Substitutions in an antibody Fv against ArdR

The target is the bacterial antirestriction protein ArdR, whose residues appear without a prefix: MDLKTMIDDASRYREQEALVGKGGVVVFFEGEVQGWVNQLRNPEHWRPGCIAIDERGRTWTTIAGSERDGALMWLANHEL

The starting Fv, with its heavy (H:) and light (L:) chains each numbered sequentially: VH: QITLKESGPTLVKPTQTLTLTCTFSGFSLNEEGVTNSWIRQPPGKALEWLASILYDDKEAYNPSLKSRLTVTKDTSKNQVVLTMTNMDPVDTATYYCARLDFGAGYYWGQGTLVTVSS VL: DIQMTQSPSSLSTSVGDRVTITCRASQDVLRFLAWYQQKPGKAPKLLIYDISRLASGVASRFSGSGSGTDFTFTISSLQPEDVATYFCQQLFRVPFTFGQGTKLEIK

A model of the two together, with the target as the first chain:
Amino acid sequence: MDLKTMIDDASRYREQEALVGKGGVVVFFEGEVQGWVNQLRNPEHWRPGCIAIDERGRTWTTIAGSERDGALMWLANHEL
Amino acid sequence: QITLKESGPTLVKPTQTLTLTCTFSGFSLNEEGVTNSWIRQPPGKALEWLASILYDDKEAYNPSLKSRLTVTKDTSKNQVVLTMTNMDPVDTATYYCARLDFGAGYYWGQGTLVTVSS
Amino acid sequence: DIQMTQSPSSLSTSVGDRVTITCRASQDVLRFLAWYQQKPGKAPKLLIYDISRLASGVASRFSGSGSGTDFTFTISSLQPEDVATYFCQQLFRVPFTFGQGTKLEIK
Repeated sequence: MDLKTMIDDASRYREQEALVGKGGVVVFFEGEVQGWVNQLRNPEHWRPGCIAIDERGRTWTTIAGSERDGALMWLANHEL
Repeated sequence: QITLKESGPTLVKPTQTLTLTCTFSGFSLNEEGVTNSWIRQPPGKALEWLASILYDDKEAYNPSLKSRLTVTKDTSKNQVVLTMTNMDPVDTATYYCARLDFGAGYYWGQGTLVTVSS
Repeated sequence: DIQMTQSPSSLSTSVGDRVTITCRASQDVLRFLAWYQQKPGKAPKLLIYDISRLASGVASRFSGSGSGTDFTFTISSLQPEDVATYFCQQLFRVPFTFGQGTKLEIK
């Protein structure tokens, strides 16, 4: 699943869930939408390898943790 | 410019507790995305990650060593401290402090050899 | 834990030769793969991060490629100063694991 496809899917998800203009991020895991949250925080609630996408198309990846404990941080993908 | 330097004992006896200090300059421990790590290398063997402490004070430990390790930081002194309990001769290694910057790369200290023997 | 397996364990070749070292992860590590050079008695030096990005000040003869679980490190034309041990490392999941190293020598 490439980033462009996920950005398009995030926009579609926001339309379906009435979240357009609500900010926050749409979270993906292995290319599948997991949900929406109002702001980017609590990486430990997510598996490592989740991708968050905001309304401007900025992305972050959860990393540095484990399946058991969740992730340690949201790493910005600004240079991608 | 970023520098890191390990300090502490070079010889410890079995069962003793090792305390190593990393003193750094050129960056703040609280800069977002910055992670300080302790990594060791037994003579002739692979590198082994031990522990990290993140900019927001989260700690991570190698699960195989978790019960023996504590990492702390003191931002006012620009220091990160590793404590490792119940040392054994198999723990003889060069211990490195390293700064992990996921966006710019890794900076390593020179390392300090710790020998564990009677 | 994610195991990192390097191949070969050692390599002896000539100045000017192309050198290829591979690293395989037991699980997907996404883009979070780095390569280091370590000379005897010295700390590791970062060469490559994010699979293929050259660290600052590193010669352009070094490169990296791959994706997911299979990664390749290349020296396009071996120089005498490249005699060292080379390691891969994954930075996607704790514990951050290293490959066992590849010792590179000149014939």

Every structure and outcome here is a computational prediction, and none is measured in an experiment.

1. Q: What does L:Val94Thr do to the starting design? A: The predicted effect is negative. In CDR-L3, the valine rests against Ala64 and Gly65, and its backbone hydrogen-bonds to that of Gly65. Threonine is similar in shape but more polar. The variant has no reliable pose, so its contacts cannot explain the loss. The start remains the template, meaning the best design so far.

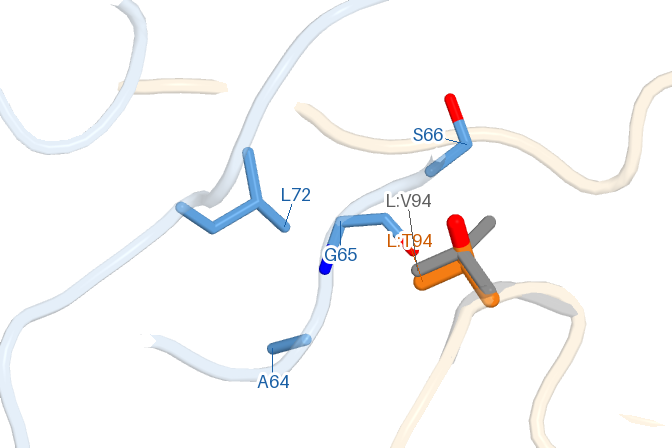
L:Val94Thr is laid onto the earlier pose near Ala64 and Gly65, with the old side chain gray, the new one orange and target residues blue. Throughout, dashed lines are the polar contacts of just the one model drawn; the discussion ignores those that don't recur across predictions.

2. Q: How do H:Phe102Leu and L:Phe92Val fare together? A: The variant is predicted to bind worse. H:Phe102 in CDR-H3 covers the hydrophobic Ile63, Met73 and Leu75, while L:Phe92 in CDR-L3 meets Pro48, Gly49 and Ile63 and shares a backbone hydrogen bond with Ala64. The smaller side chains may fit less well, but their placement is uncertain and neither can be blamed alone.

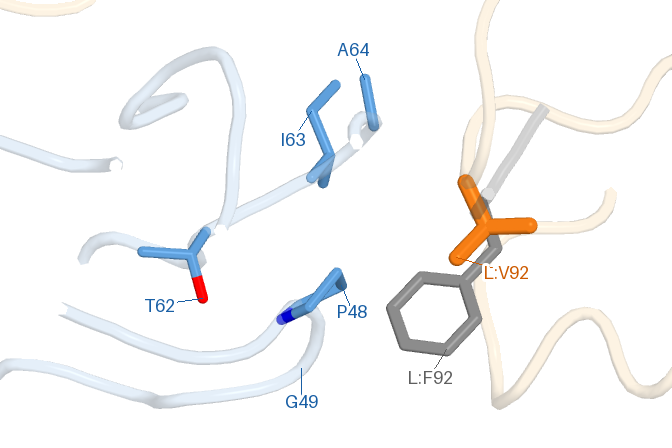
L:Phe92Val is shown beside Pro48, Gly49, Ile63 and Ala64.

3. Q: What about L:Phe92Ala by itself? A: Its predicted effect is negative. No dependable pose emerges, though a methyl group is probably too short to replace the ring against Gly49 and Ile63.

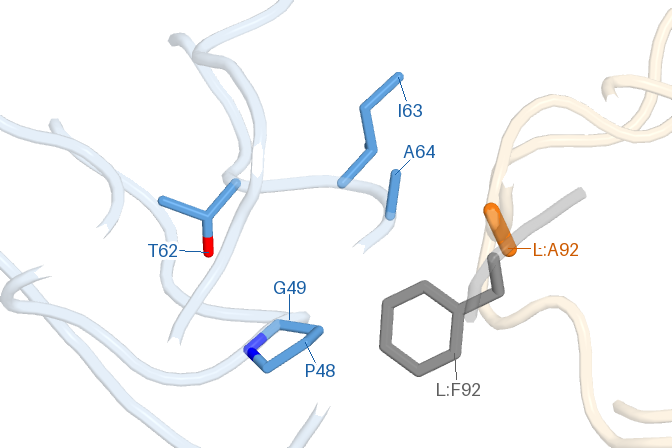
L:Phe92Ala appears with Pro48, Gly49, Ile63 and Ala64.

4. Q: What follows from L:Phe96Tyr? A: This variant is predicted to bind worse. The CDR-L3 phenylalanine touches the small, nonpolar Ala64. An added hydroxyl may lack room or a hydrogen-bonding partner there, although the tyrosine cannot be placed with confidence.

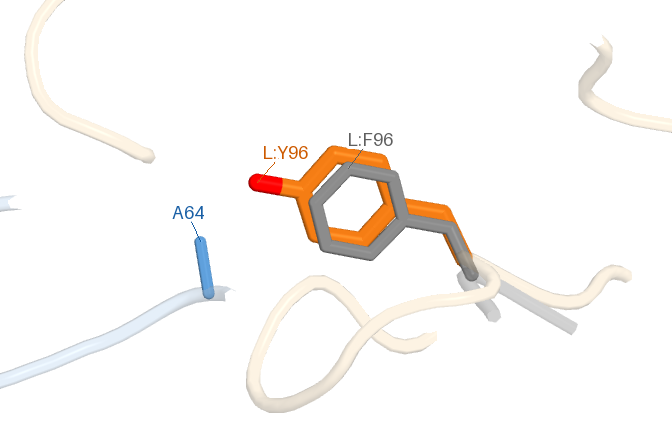
L:Phe96Tyr is drawn next to Ala64.

5. Q: How does the design respond to L:Arg93Asp? A: The predicted effect is strongly negative. This CDR-L3 arginine lies against Pro48 and forms a salt bridge with Glu67. The new pose is unresolved, but aspartate would put a negative charge near Glu67, plausibly turning attraction into repulsion.

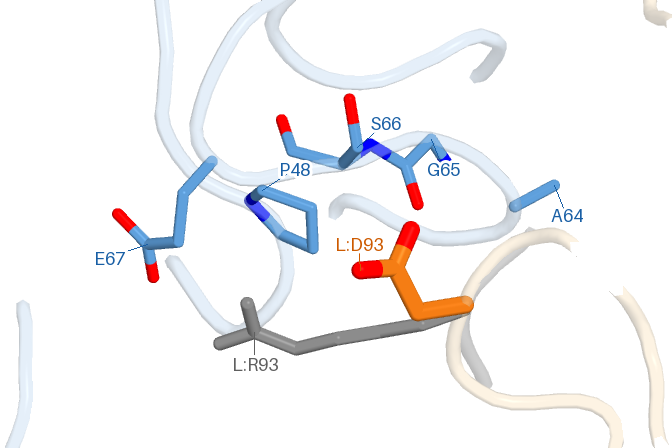
L:Arg93Asp is laid onto the earlier pose near Pro48 and Glu67.

6. Q: What happens with H:Gly33Phe? A: The variant is predicted to bind far worse. The glycine, in CDR-H1, only grazes Met73. A bulky ring could crowd this spot or distort the loop, but there is no trustworthy pose to confirm either idea.

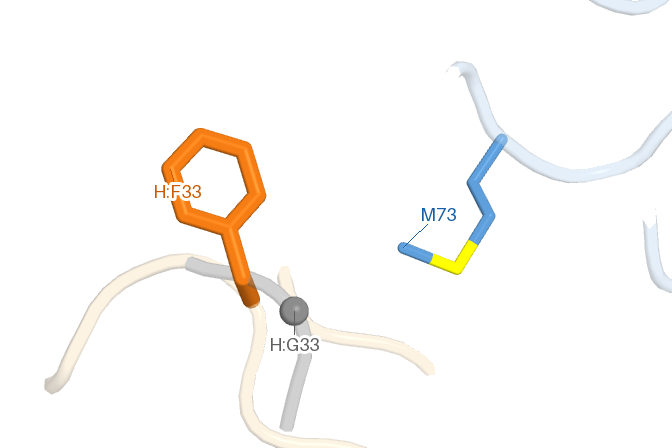
H:Gly33Phe is overlaid on the earlier pose beside Met73.

7. Q: And H:Gly33Asn combined with L:Phe92Trp? A: The predicted effect is strongly negative. A polar amide replaces the glycine near Met73, and a larger ring replaces the one facing Pro48, Gly49 and Ile63. Tryptophan may be too big, but the new contacts are unclear and the two substitutions cannot be separated.

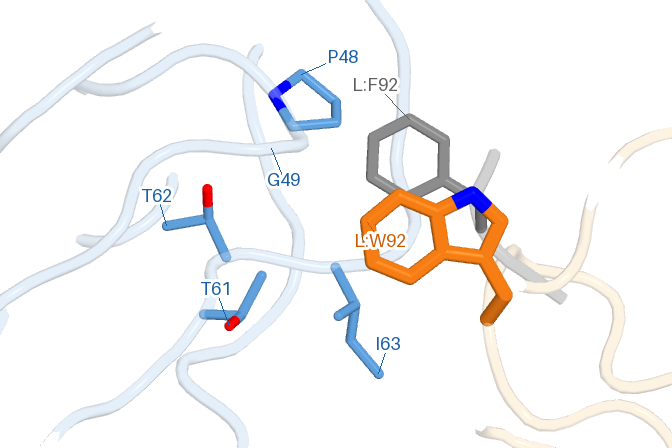
L:Phe92Trp is shown among Pro48, Gly49, Thr61 and Ile63.

8. Q: How does L:Phe92Leu compare? A: It is predicted to bind better and becomes the template. Leucine gives up Pro48 but keeps Gly49, Ile63 and the backbone bond to Ala64. Elsewhere, H:Lys58 gains a hydrogen bond to the Leu72 backbone, L:Leu30 reaches Gly49, and L:Arg93 comes near the like-charged Arg47. Leucine seems long enough to fill the site, yet compact enough to let neighboring loops settle.

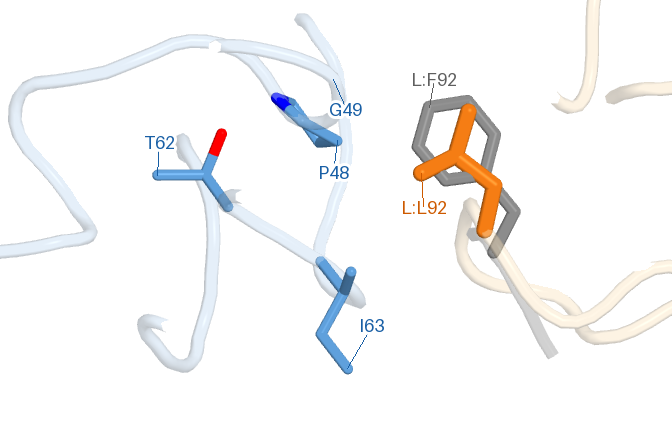
L:Phe92Leu is drawn with Pro48, Gly49, Thr62 and Ile63.

9. Q: What is the effect of L:Leu92Gly? A: It is predicted to be strongly negative. Glycine has no side chain to set against Gly49 and Ile63, and its flexibility may loosen the backbone bond to Ala64. That is an inference, since the variant's pose is uncertain.

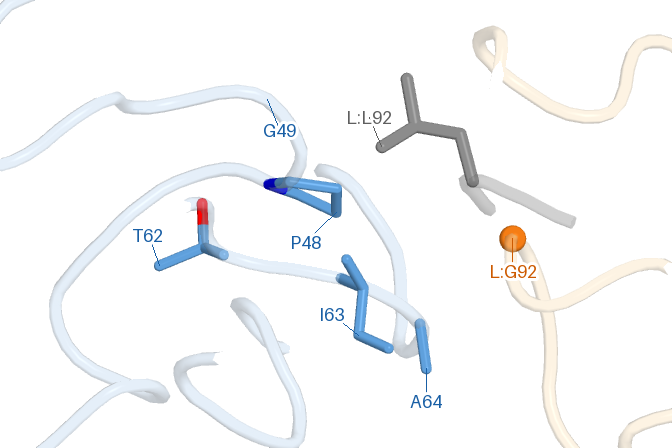
L:Leu92Gly appears beside Gly49, Ile63 and Ala64.

10. Q: What comes of pairing L:Leu30His with L:Phe96Met? A: The variant is predicted to bind far worse. In the template, L:Leu30 in CDR-L1 contacts Gly49 and L:Phe96 contacts Ala64. Histidine adds polarity, and methionine trades a rigid ring for a flexible chain. Neither is reliably placed, and either or both could be responsible.

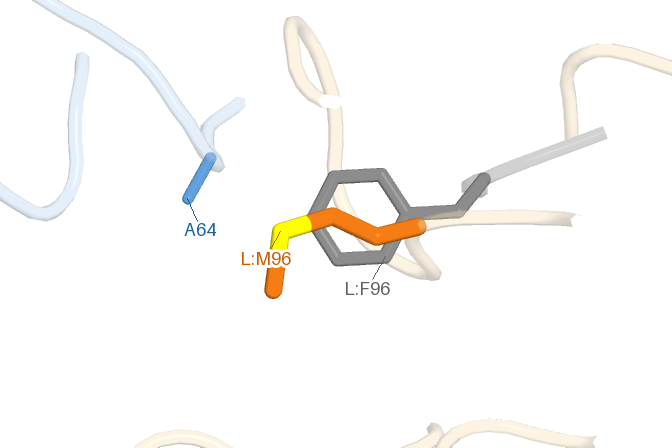
L:Phe96Met is shown next to Ala64.

11. Q: How does L:Leu30Trp fare? A: The predicted effect is strongly negative. Leucine sits against Gly49, where the target's surface is essentially backbone. A broad indole ring may not fit there, though no convincing pose shows where it goes.

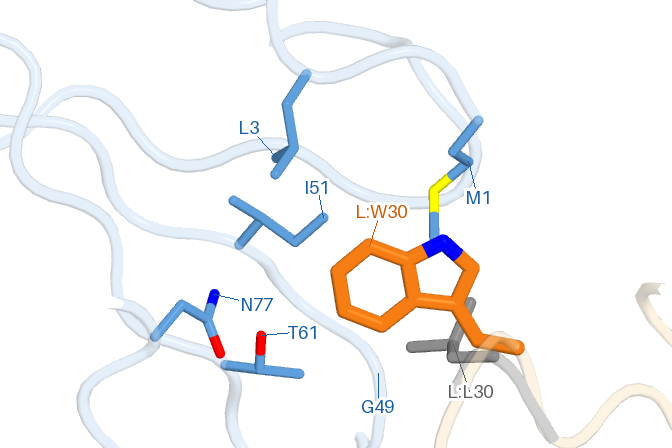
L:Leu30Trp is drawn among Gly49, Ile51, Thr61 and Asn77.

12. Q: What does L:Val94Trp do? A: This variant is predicted to bind worse. Tryptophan retains the contacts with Ala64 and Gly65, including the backbone bond, and also reaches Leu72, while L:Arg93 is no longer close to Arg47. These changes look favorable, so the contacts do not explain the result.

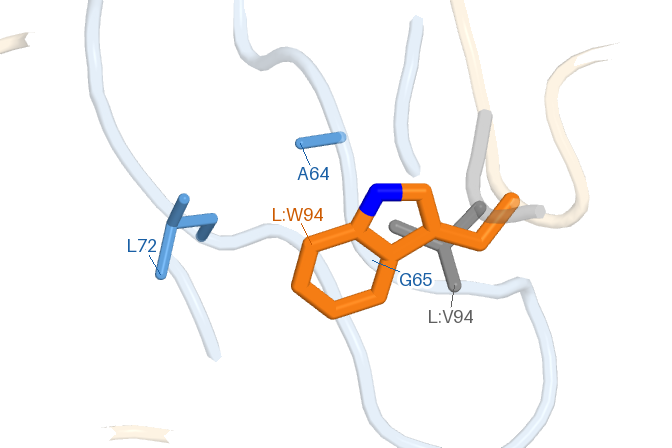
L:Val94Trp appears with Ala64, Gly65 and Leu72.

13. Q: What about H:Gly103Gln? A: The predicted effect is positive, and the substitution joins the template. The CDR-H3 glycine has no consistent contact with the target, whereas glutamine hydrogen-bonds to His78 and to the backbone of Ala76. Its long, polar side chain appears well suited to reaching this target loop.

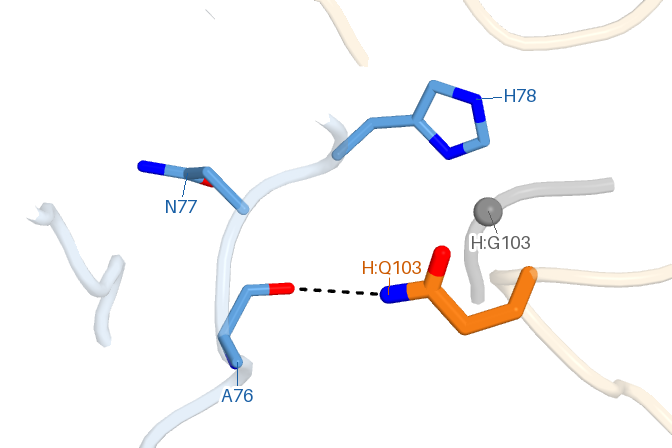
H:Gly103Gln is shown near Ala76, Asn77 and His78, with the earlier binder laid onto the variant's pose.

14. Q: What happens when H:Gly33Asn accompanies L:Val94Thr? A: The variant is predicted to bind better, and both substitutions carry forward. Asparagine rests on Leu75, where glycine only brushed Met73. Threonine keeps the Ala64 contact and the backbone bond to Gly65, and exchanges packing against Gly65 for a side-chain hydrogen bond to its backbone. H:Gln103 now bonds to the His78 backbone, while H:Lys58 loses its packing against Leu72. Neither substitution earns the credit alone. Both appear in earlier, poorer variants, which suggests that their value depends on the surrounding residues.

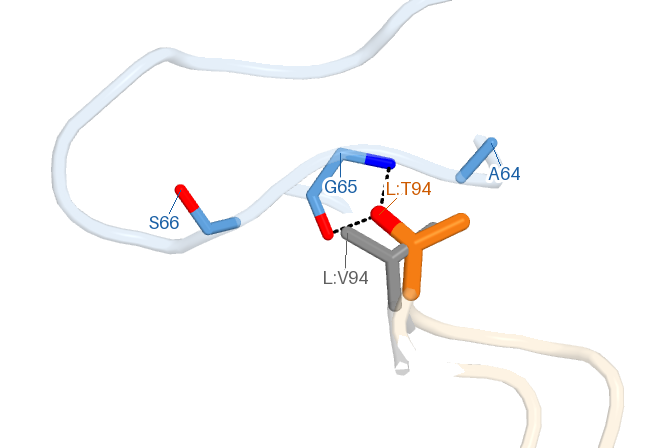
L:Val94Thr is drawn beside Ala64, Gly65 and Ser66.

15. Q: How does the template respond to H:Gln103Leu? A: The predicted effect is negative. Leucine makes a hydrophobic contact with Leu75, but cannot form glutamine's hydrogen bonds to the Ala76 and His78 backbones. Those bonds seem to be worth more than the added packing.

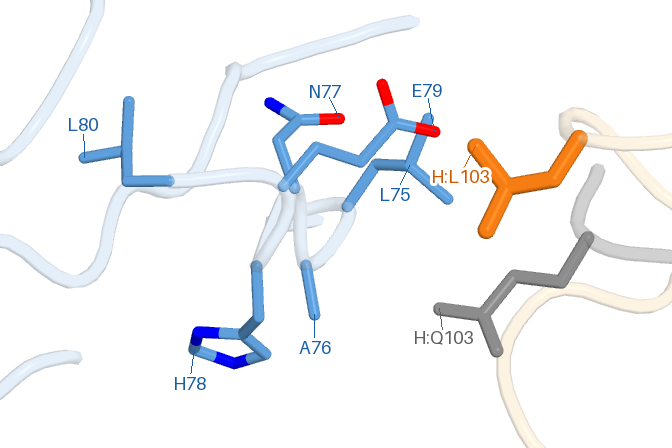
H:Gln103Leu appears alongside the target stretch from Leu75 to Leu80.

16. Q: What do H:Leu54Tyr and H:Lys58Phe do together? A: The variant is predicted to bind far worse. In CDR-H2, leucine touches Leu72 and Met73, but tyrosine keeps only Met73. Phenylalanine meets Pro43 in place of lysine's hydrogen bond to the Leu72 backbone. Although H:Phe102 regains Met73, releasing Leu72 is a likely cost, and each substitution's share is unknown.

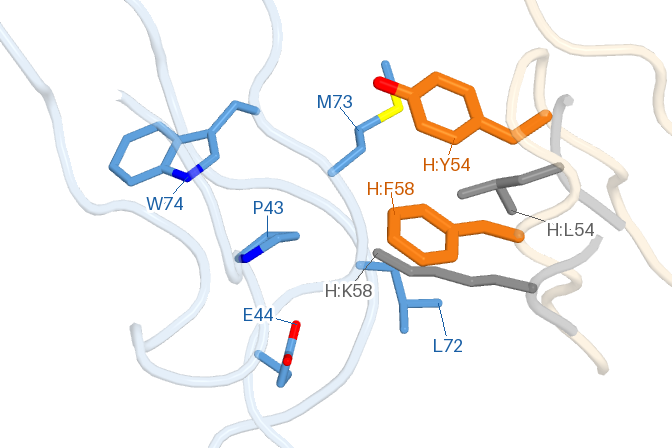
H:Leu54Tyr and H:Lys58Phe are shown with Pro43, Leu72 and Met73.

17. Q: What results from H:Asn33Gly with L:Arg93Asn? A: The predicted effect is roughly neutral, and the template stays. Glycine leaves Leu75 for a faint touch on Met73. L:Asn93 still lies against Pro48, but lacks arginine's hydrogen bond to that backbone and its salt bridge with Glu67. L:Leu92 picks up Pro48, while H:Gln103 loses its bond to the His78 backbone. The contacts do not explain why these losses cost so little.

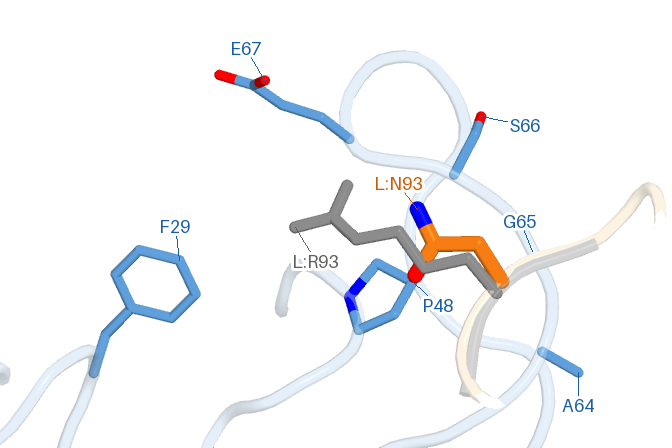
L:Arg93Asn is drawn near Pro48, Ser66 and Glu67.

The best design overall is variant 14, which carries H:Gly33Asn, H:Gly103Gln, L:Phe92Leu and L:Val94Thr. It is predicted to bind far better than the start, and its interface is modelled with moderate confidence.

Its sequence: VH: QITLKESGPTLVKPTQTLTLTCTFSGFSLNEENVTNSWIRQPPGKALEWLASILYDDKEAYNPSLKSRLTVTKDTSKNQVVLTMTNMDPVDTATYYCARLDFQAGYYWGQGTLVTVSS VL: DIQMTQSPSSLSTSVGDRVTITCRASQDVLRFLAWYQQKPGKAPKLLIYDISRLASGVASRFSGSGSGTDFTFTISSLQPEDVATYFCQQLLRTPFTFGQGTKLEIK

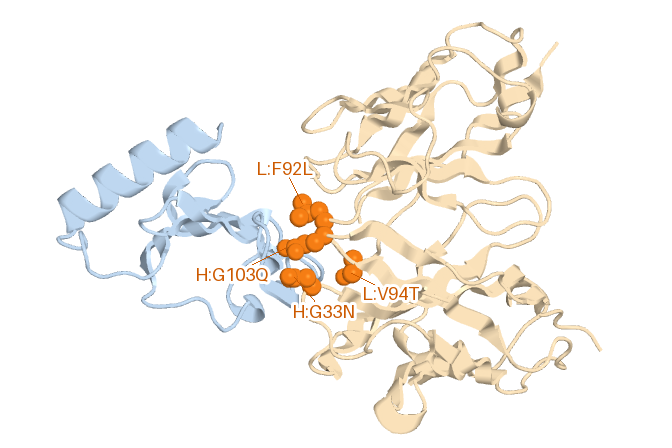
The whole final complex shows ArdR in pale blue and the Fv in pale orange, with side chains that differ from the start as orange spheres.

The predictions favor a binder that covers Ile63 and Leu75 with hydrophobic side chains, here H:Phe102 and L:Phe32, and surrounds them with hydrogen bonds to the target's backbone. The clearest preferences are the medium-sized, nonpolar L:Leu92 against Gly49 and Ile63, and the long, polar H:Gln103 reaching Ala76 and His78. The compact, polar H:Asn33 and L:Thr94 are favored as a pair in that setting. The predictions also support keeping L:Leu30 on Gly49, L:Phe96 on Ala64, and H:Leu54 with H:Lys58 on Leu72. L:Arg93 suits Glu67, although its salt bridge may be dispensable.

They disfavor a negative charge at L:93, very small residues at L:92, tyrosine at L:96, leucine at H:103, and bulky rings at H:33, L:30, L:94, or H:54 and H:58 together.